Designing a minibinder for an EfeO-type cupredoxin-like domain

The target is an EfeO-type cupredoxin-like domain-containing protein from Candidatus Paracaedibacteraceae.

Target sequence: MMKLKLHYLILGILISTNSVLASTIHVTNHNKKPINIKIVAKEDKNAVTKMEIPAQQESTFTVDSEHLNGKSIYSIKGDTNPFTMGGKCEDLNVEKNYNVTFKNDKVGTSCVAELIK

Starting binder: EDVEIKQDDDRNTVTVDGDIEIAVVGKDGPAWNAEDEDEDYKIKEVPYGDNVPQVRVPKDSKVDVEIDDNKIKVKVDDKTVELDGDDGTVKVTQ

Predicted starting complex, target first:
Amino acid sequence: MMKLKLHYLILGILISTNSVLASTIHVTNHNKKPINIKIVAKEDKNAVTKMEIPAQQESTFTVDSEHLNGKSIYSIKGDTNPFTMGGKCEDLNVEKNYNVTFKNDKVGTSCVAELIK
Amino acid sequence: EDVEIKQDDDRNTVTVDGDIEIAVVGKDGPAWNAEDEDEDYKIKEVPYGDNVPQVRVPKDSKVDVEIDDNKIKVKVDDKTVELDGDDGTVKVTQ
Repeated sequence: MMKLKLHYLILGILISTNSVLASTIHVTNHNKKPINIKIVAKEDKNAVTKMEIPAQQESTFTVDSEHLNGKSIYSIKGDTNPFTMGGKCEDLNVEKNYNVTFKNDKVGTSCVAELIK
Repeated sequence: EDVEIKQDDDRNTVTVDGDIEIAVVGKDGPAWNAEDEDEDYKIKEVPYGDNVPQVRVPKDSKVDVEIDDNKIKVKVDDKTVELDGDDGTVKVTQ
């Protein structure tokens, strides 16, 4: 009887793993240079995901709550010029999907995010 | 000529000869304002897009700022400072 109860407890623990909210972002780099991207949780600056998109290319990413240390709000920042602060889109939600575009600017780049309905 | 580059989370600054400061902040970053001017310096701002170049130069200097082709070019009297965003260089000519 004791072994059977312990067996059910172990099985219950194994079943109750990971529940993840995730957003899909389609990121387009319209700059002539590769763009270095950071995705940062609003409430936990140590929750950082980094990636690179080649010049004039696009990629699709999944941003989930595990990347954000359980938070739901994040920003995406991209840099192409070492003297500028880059382009930044803020207040993105892990429960929503976005088209994110980094566009060439007079100096550096700028970020535009559009909700995918 | 002395060039100092300082990169922070909210501002990048290039200082030339201790007298010419070129800062770039984000659109929501801590921009220089009238309180950063004093009897010896003036500020010129060129806000555009997500990045805001600002220059802080001697008050009695002639200043011209040109921003194009991923370059910030600042002329202060006979001295020209160029920040080239494509190769990450600072060029000073006089």

All structures and outcomes here are computed predictions, and none has been measured in an experiment.

Problem. The starting binder is the incumbent, the design to beat. Its D8, in strand 1, grazes target M85, and its I72, in strand 7, packs against target V107. Which should bind more strongly, the incumbent or D8S/I72A?

Solution. The incumbent is predicted to be far stronger, and the mutant has no reliable bound pose. Alanine may leave a hydrophobic gap beside V107, though D8S could also contribute.

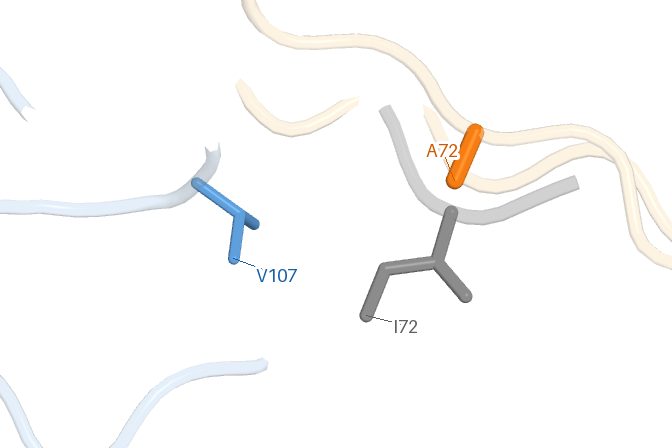
I72A near target V107, overlaid on the incumbent's pose, with the old side chain gray, the new one orange and target residues blue. These views use one predicted model apiece and draw its polar contacts as dashes; some don't hold up in repeat predictions, and the text doesn't count them.

Problem. Binder loop residue N70 hydrogen bonds to target N81 and the backbones of target K106 and G108. How would you characterise binding after N70D?

Solution. Predicted binding improves, and this mutant becomes the incumbent. D70 keeps those bonds, engages N81 more closely and forms a salt bridge with target K33, as binder D86 now does too. Aspartate probably succeeds by keeping asparagine's shape while adding a charge that complements the lysine.

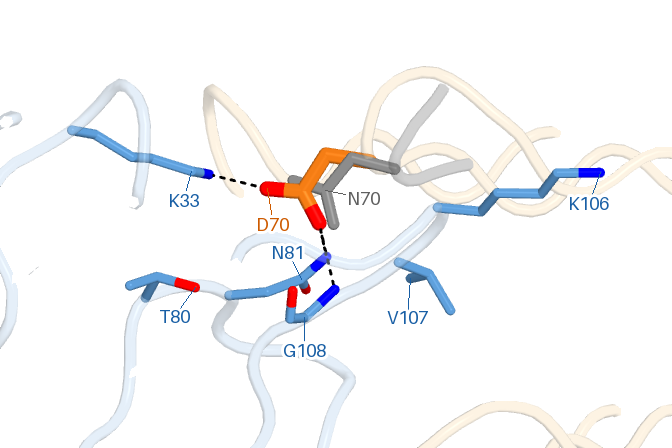
N70D among target K33, N81, K106 and G108.

Problem. Binder D68, in strand 6, brushes target K106, and loop residue D86 pairs with target K33. Is it true or false that D68E/D86T costs binding?

Solution. False; modelled binding is retained, without a gain, so the incumbent stays. E68 still brushes K106, T86 hardly reaches K33, and binder D69 loses a backbone bond to K106. The D86 salt bridge seems dispensable, perhaps because D70 also pairs with K33.

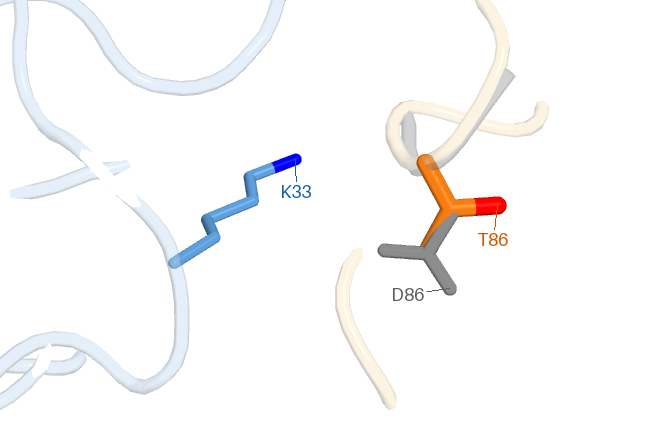
D86T beside target K33.

Problem. Binder D84, in strand 8, makes only glancing contact with target F83. How does D84W alter the interaction?

Solution. The computed interaction is greatly diminished, and no dependable pose emerges. So light a contact does not explain this, although tryptophan might disturb the binder's local structure.

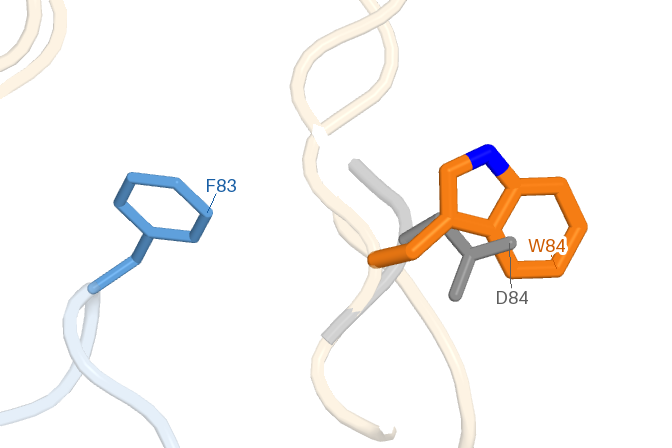
D84W near target F83.

Problem. Binder loop residue D10 skims target M85, and binder D68 skims target K106. How does D10R/D68E rank against the incumbent?

Solution. They look equivalent in the predictions, and the incumbent stays. Both new residues remain marginal contacts, which may be why even a charge reversal is tolerated.

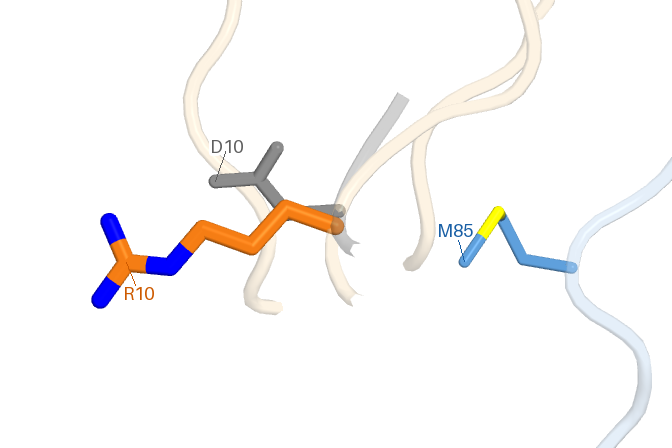
D10R near target M85.

Problem. Binder R11, in strand 2, lies at the fringe of target M85, while binder D86 forms its salt bridge with target K33. What is the binding outcome of R11F/D86L?

Solution. Predicted binding is severely impaired, with no trustworthy pose. The earlier mutant carrying D86T tolerated losing this bridge, so that loss alone is an unlikely cause. Hydrophobic residues may suit one or both sites poorly, but their effects cannot be separated.

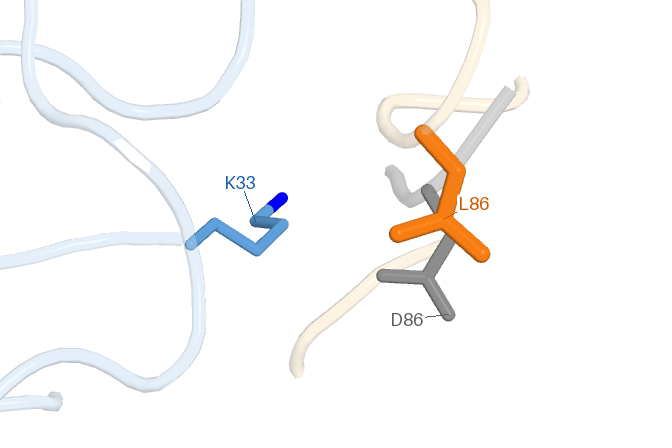
D86L beside target K33.

Problem. Binder D70 pairs with target K33 and hydrogen bonds to target N81, K106 and G108. True or false: would D70W sacrifice binding?

Solution. True, and the predicted loss is large. W70 rests against target K33, N104 and G108, but of its polar contacts only a backbone bond to N81 survives. Binder D50 and D69 also lose hydrogen bonds. A bulky ring apparently cannot replace a compact polar group here.

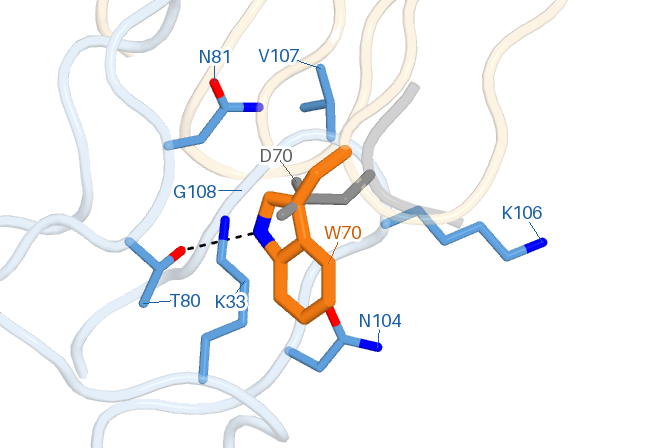
D70W among target K33, N81, N104 and G108.

Problem. Binder Q7, in strand 1, hydrogen bonds to the backbone of target P82, while E66, in strand 6, has no lasting target contact. What does Q7R/E66D do to the interaction?

Solution. The modelled interaction is enhanced, and both changes pass into the new incumbent. R7 keeps the bond to P82, and D66 still makes no steady contact. The contacts therefore do not explain the gain, and neither change can be credited alone.

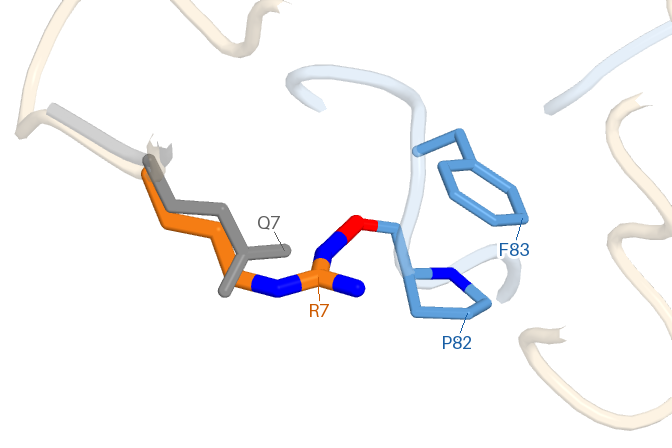
Q7R beside target P82 and F83.

Problem. Binder D70 sits in its polar network with target K33, N81, K106 and G108. Which should bind more strongly, D70R or the incumbent?

Solution. The predictions favor the incumbent by a wide margin and cannot place the mutant with confidence. Arginine is probably too long for this site, and it brings positive charge toward K33.

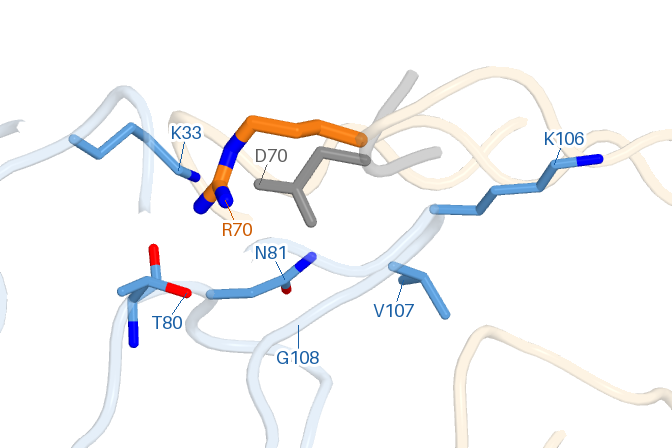
D70R overlaid on the incumbent's pose, among target K33, N81, K106 and G108.

Problem. Binder L83, in strand 8, packs against the target's F83. How would you characterise binding after L83F?

Solution. Computed binding is badly impaired. The new ring still touches target F83, but binder V14 no longer does. The larger side chain may shift the target's ring within an already well-filled pocket.

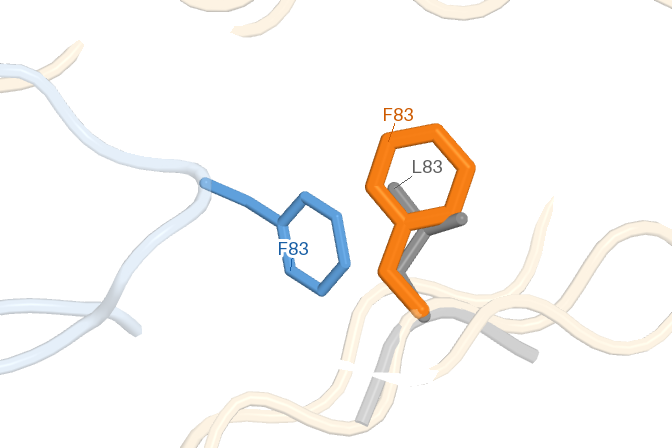
Binder L83F against target F83.

Problem. Binder D84 lies at the edge of contact with target F83. Is it true or false that D84T gives up binding?

Solution. True; much of the predicted binding is lost. T84 of the binder still only grazes F83, while binder N12 loses its hydrogen bond to F83 and binder D50 loses one to target S110. Since both small and large replacements fare poorly, aspartate may support the binder's local shape.

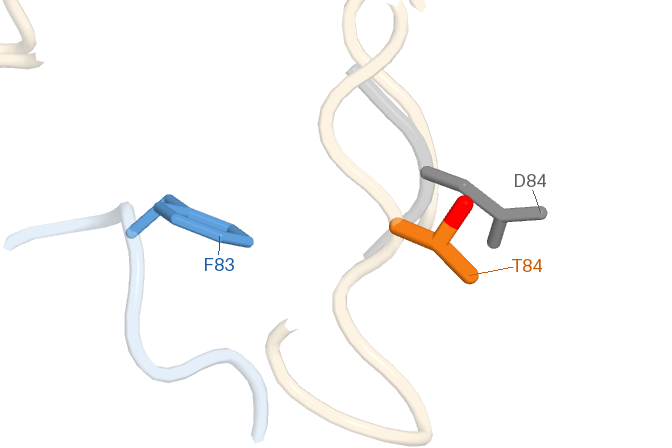
D84T near target F83.

Problem. Binder loop residue D50 lies against target G87 and S110 and hydrogen bonds with target K88, S110 and C111. How does D50S alter the interaction?

Solution. The predicted interaction is diminished. S50 keeps only the packing on S110, and neighboring binder N51 loses its bond to target T109. Serine probably lacks the reach and the carboxylate needed to engage the backbones of K88 and C111.

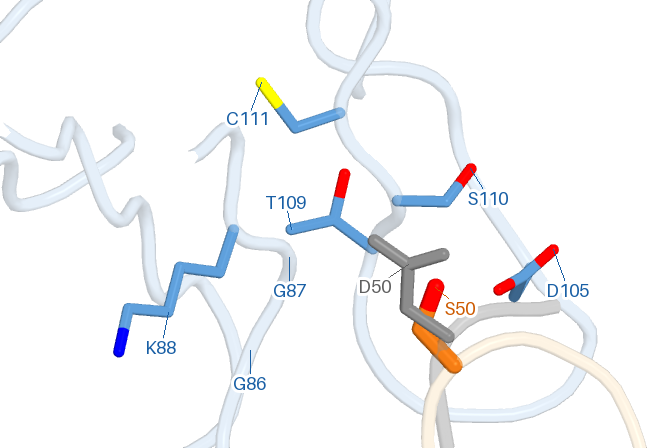
D50S among target G87, K88, S110 and C111.

Problem. Binder D10 has only a faint contact with target M85. Where does D10N rank relative to the incumbent?

Solution. Neither appears stronger in the predictions, so the incumbent remains. N10 is just as peripheral, again suggesting that charge matters little here.

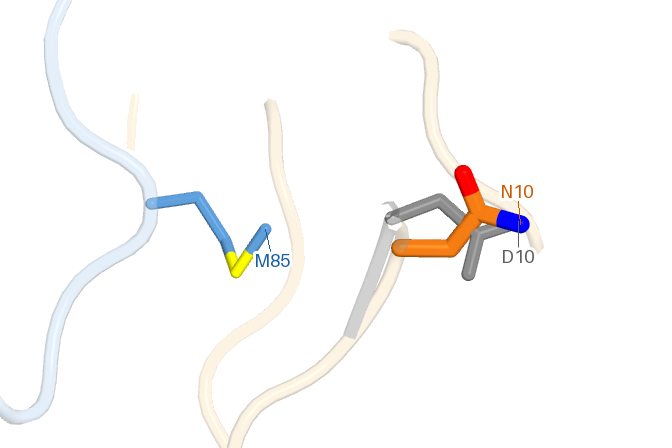
D10N near target M85.

Problem. Binder loop residue V46 makes no steady contact with the target. What is the binding outcome of V46Y?

Solution. Modelled binding improves, and the mutant becomes the incumbent. Y46 has no steady target contact either, but binder N51 now packs against target G86, and binder P53 against target V107. The effect is presumably indirect, perhaps through settling the segment that carries those binder residues.

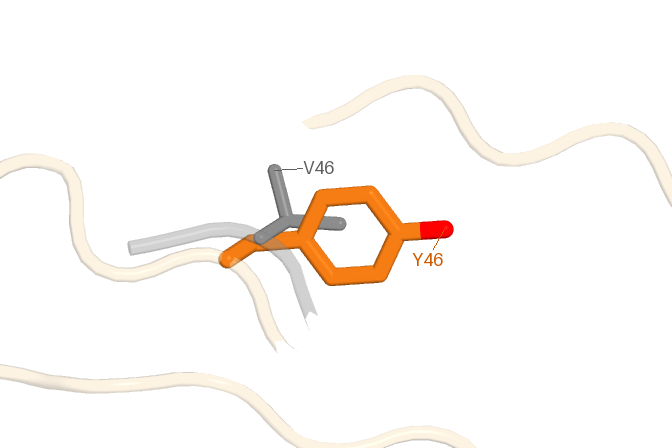
V46Y, with no target residue close enough to be drawn.

Problem. Binder loop residue D28 sits near the like-charged target E90. Binder N51, in strand 5, packs against target T84 and G86 and hydrogen bonds to the backbones of target M85, G86 and T109. True or false: would D28E/N51S cost binding?

Solution. True; predicted binding falls. E28 no longer stays near E90, and binder D50 gains a bond to target D105, but S51 keeps only the contact with T84. Losing the amide's hydrogen bonds is the likely cause, although this pair does not isolate it.

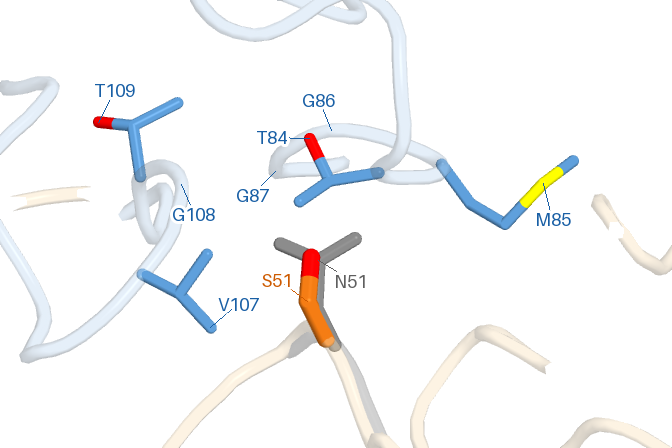
N51S among target T84, M85, G86 and T109.

Problem. Binder D10 is on the margin near target M85, and binder L83 presses against target F83. What does D10Q/L83H do to the interaction?

Solution. The computed interaction is sharply diminished, leaving no credible pose. Position 10 has tolerated other changes, so suspicion falls on histidine, a polar ring in a hydrophobic pocket, though it is not tested alone.

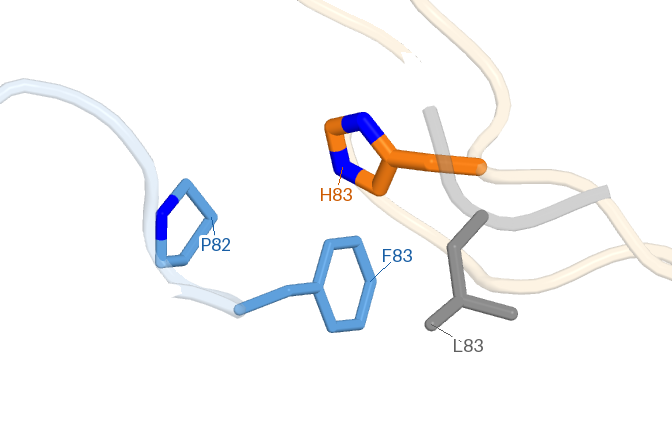
L83H overlaid on the incumbent's pose, beside target P82 and F83.

Problem. Binder P53, in strand 5, packs against target V107. Which should bind more strongly, the incumbent or P53R?

Solution. The incumbent is predicted to bind much more strongly, and the mutant's pose is uncertain. A long, charged side chain probably fits poorly beside valine, and removing proline may also loosen the binder's backbone.

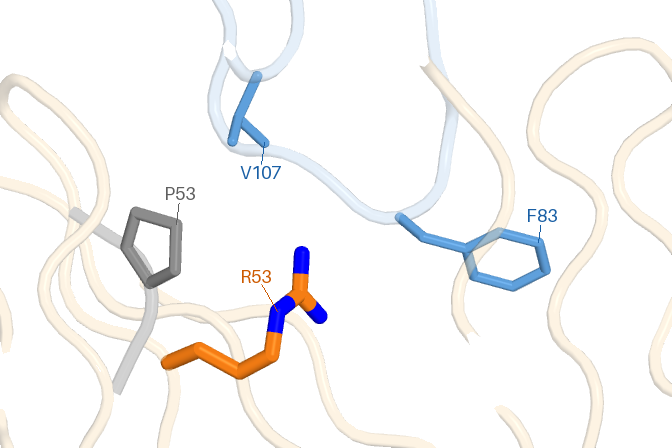
P53R near target F83 and V107.

Problem. Binder N51 nestles against target T84 and G86, bonding to the backbones of target M85, G86 and T109. How would you characterise binding after N51Y?

Solution. Predicted binding is heavily impaired, and no reliable pose is found. Tyrosine is probably too large and, like serine, cannot reproduce the amide's combination of hydrogen bond donor and acceptor.

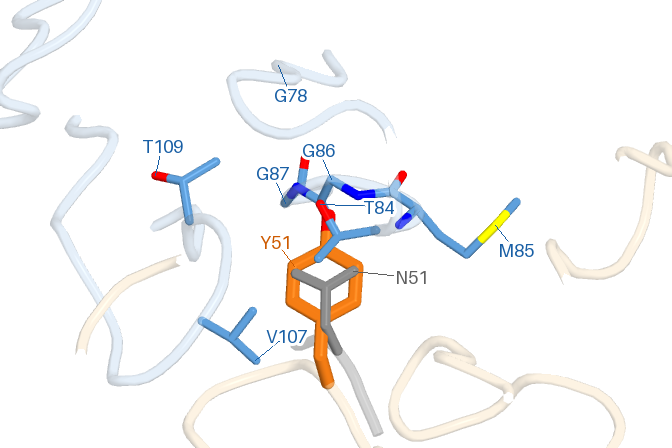
N51Y overlaid on the incumbent's pose, among target T84, M85, G86 and T109.

Problem. Binder loop residue P47 has no lasting contact with the target. Is it true or false that P47K costs binding?

Solution. False; modelled binding holds about level, and the incumbent stays. K47 also makes no steady contact, which probably explains the tolerance.

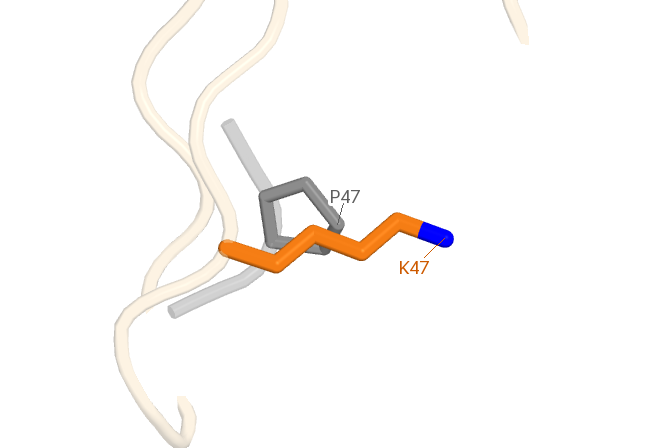
P47K, with no target residue near enough to be drawn.

The best design overall carries Q7R/V46Y/E66D/N70D. It is predicted to bind far better than the starting binder, and its interface is modelled with confidence.

Final binder: EDVEIKRDDDRNTVTVDGDIEIAVVGKDGPAWNAEDEDEDYKIKEYPYGDNVPQVRVPKDSKVDVDIDDDKIKVKVDDKTVELDGDDGTVKVTQ

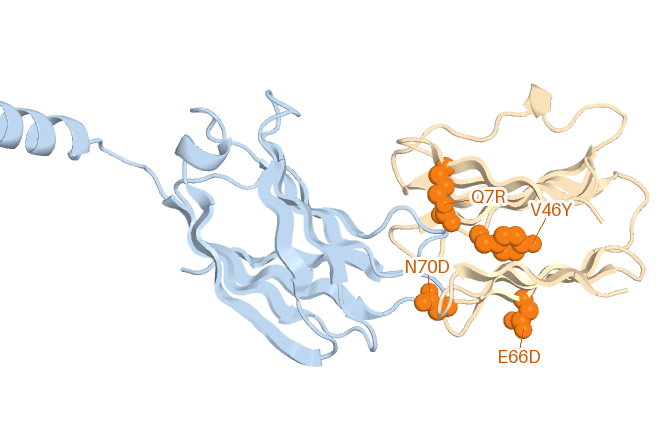
The final complex, with the target pale blue, the binder pale orange and the side chains that differ from the start as orange spheres.

The predictions favor a binder that fits closely around target F83 and V107. Binder V14, V24, L83 and V90 surround F83, and leucine at 83 fares much better than the rings tried there. Binder P53, I67 and I72 cover V107, where compact hydrophobic side chains appear to suit.

Around these patches, the predictions favor short polar side chains that bond to the target's backbone: aspartate at binder position 50 for K88 and C111, and asparagine at 51 for M85, G86 and T109. At binder position 70 they favor aspartate, which joins target N81 and G108 while pairing with K33. Binder N12 and R7 add bonds along the target's P82 to T84 loop.

Away from the main contacts, the predictions favor keeping D84 and Y46 in the binder, along with D66 as the untested-alone partner of R7, while positions 10, 47 and 68 tolerate some variation. They argue against bulky side chains at binder positions 51, 70 and 83, arginine at 53 or 70, and trimming 50 or 51 to serine.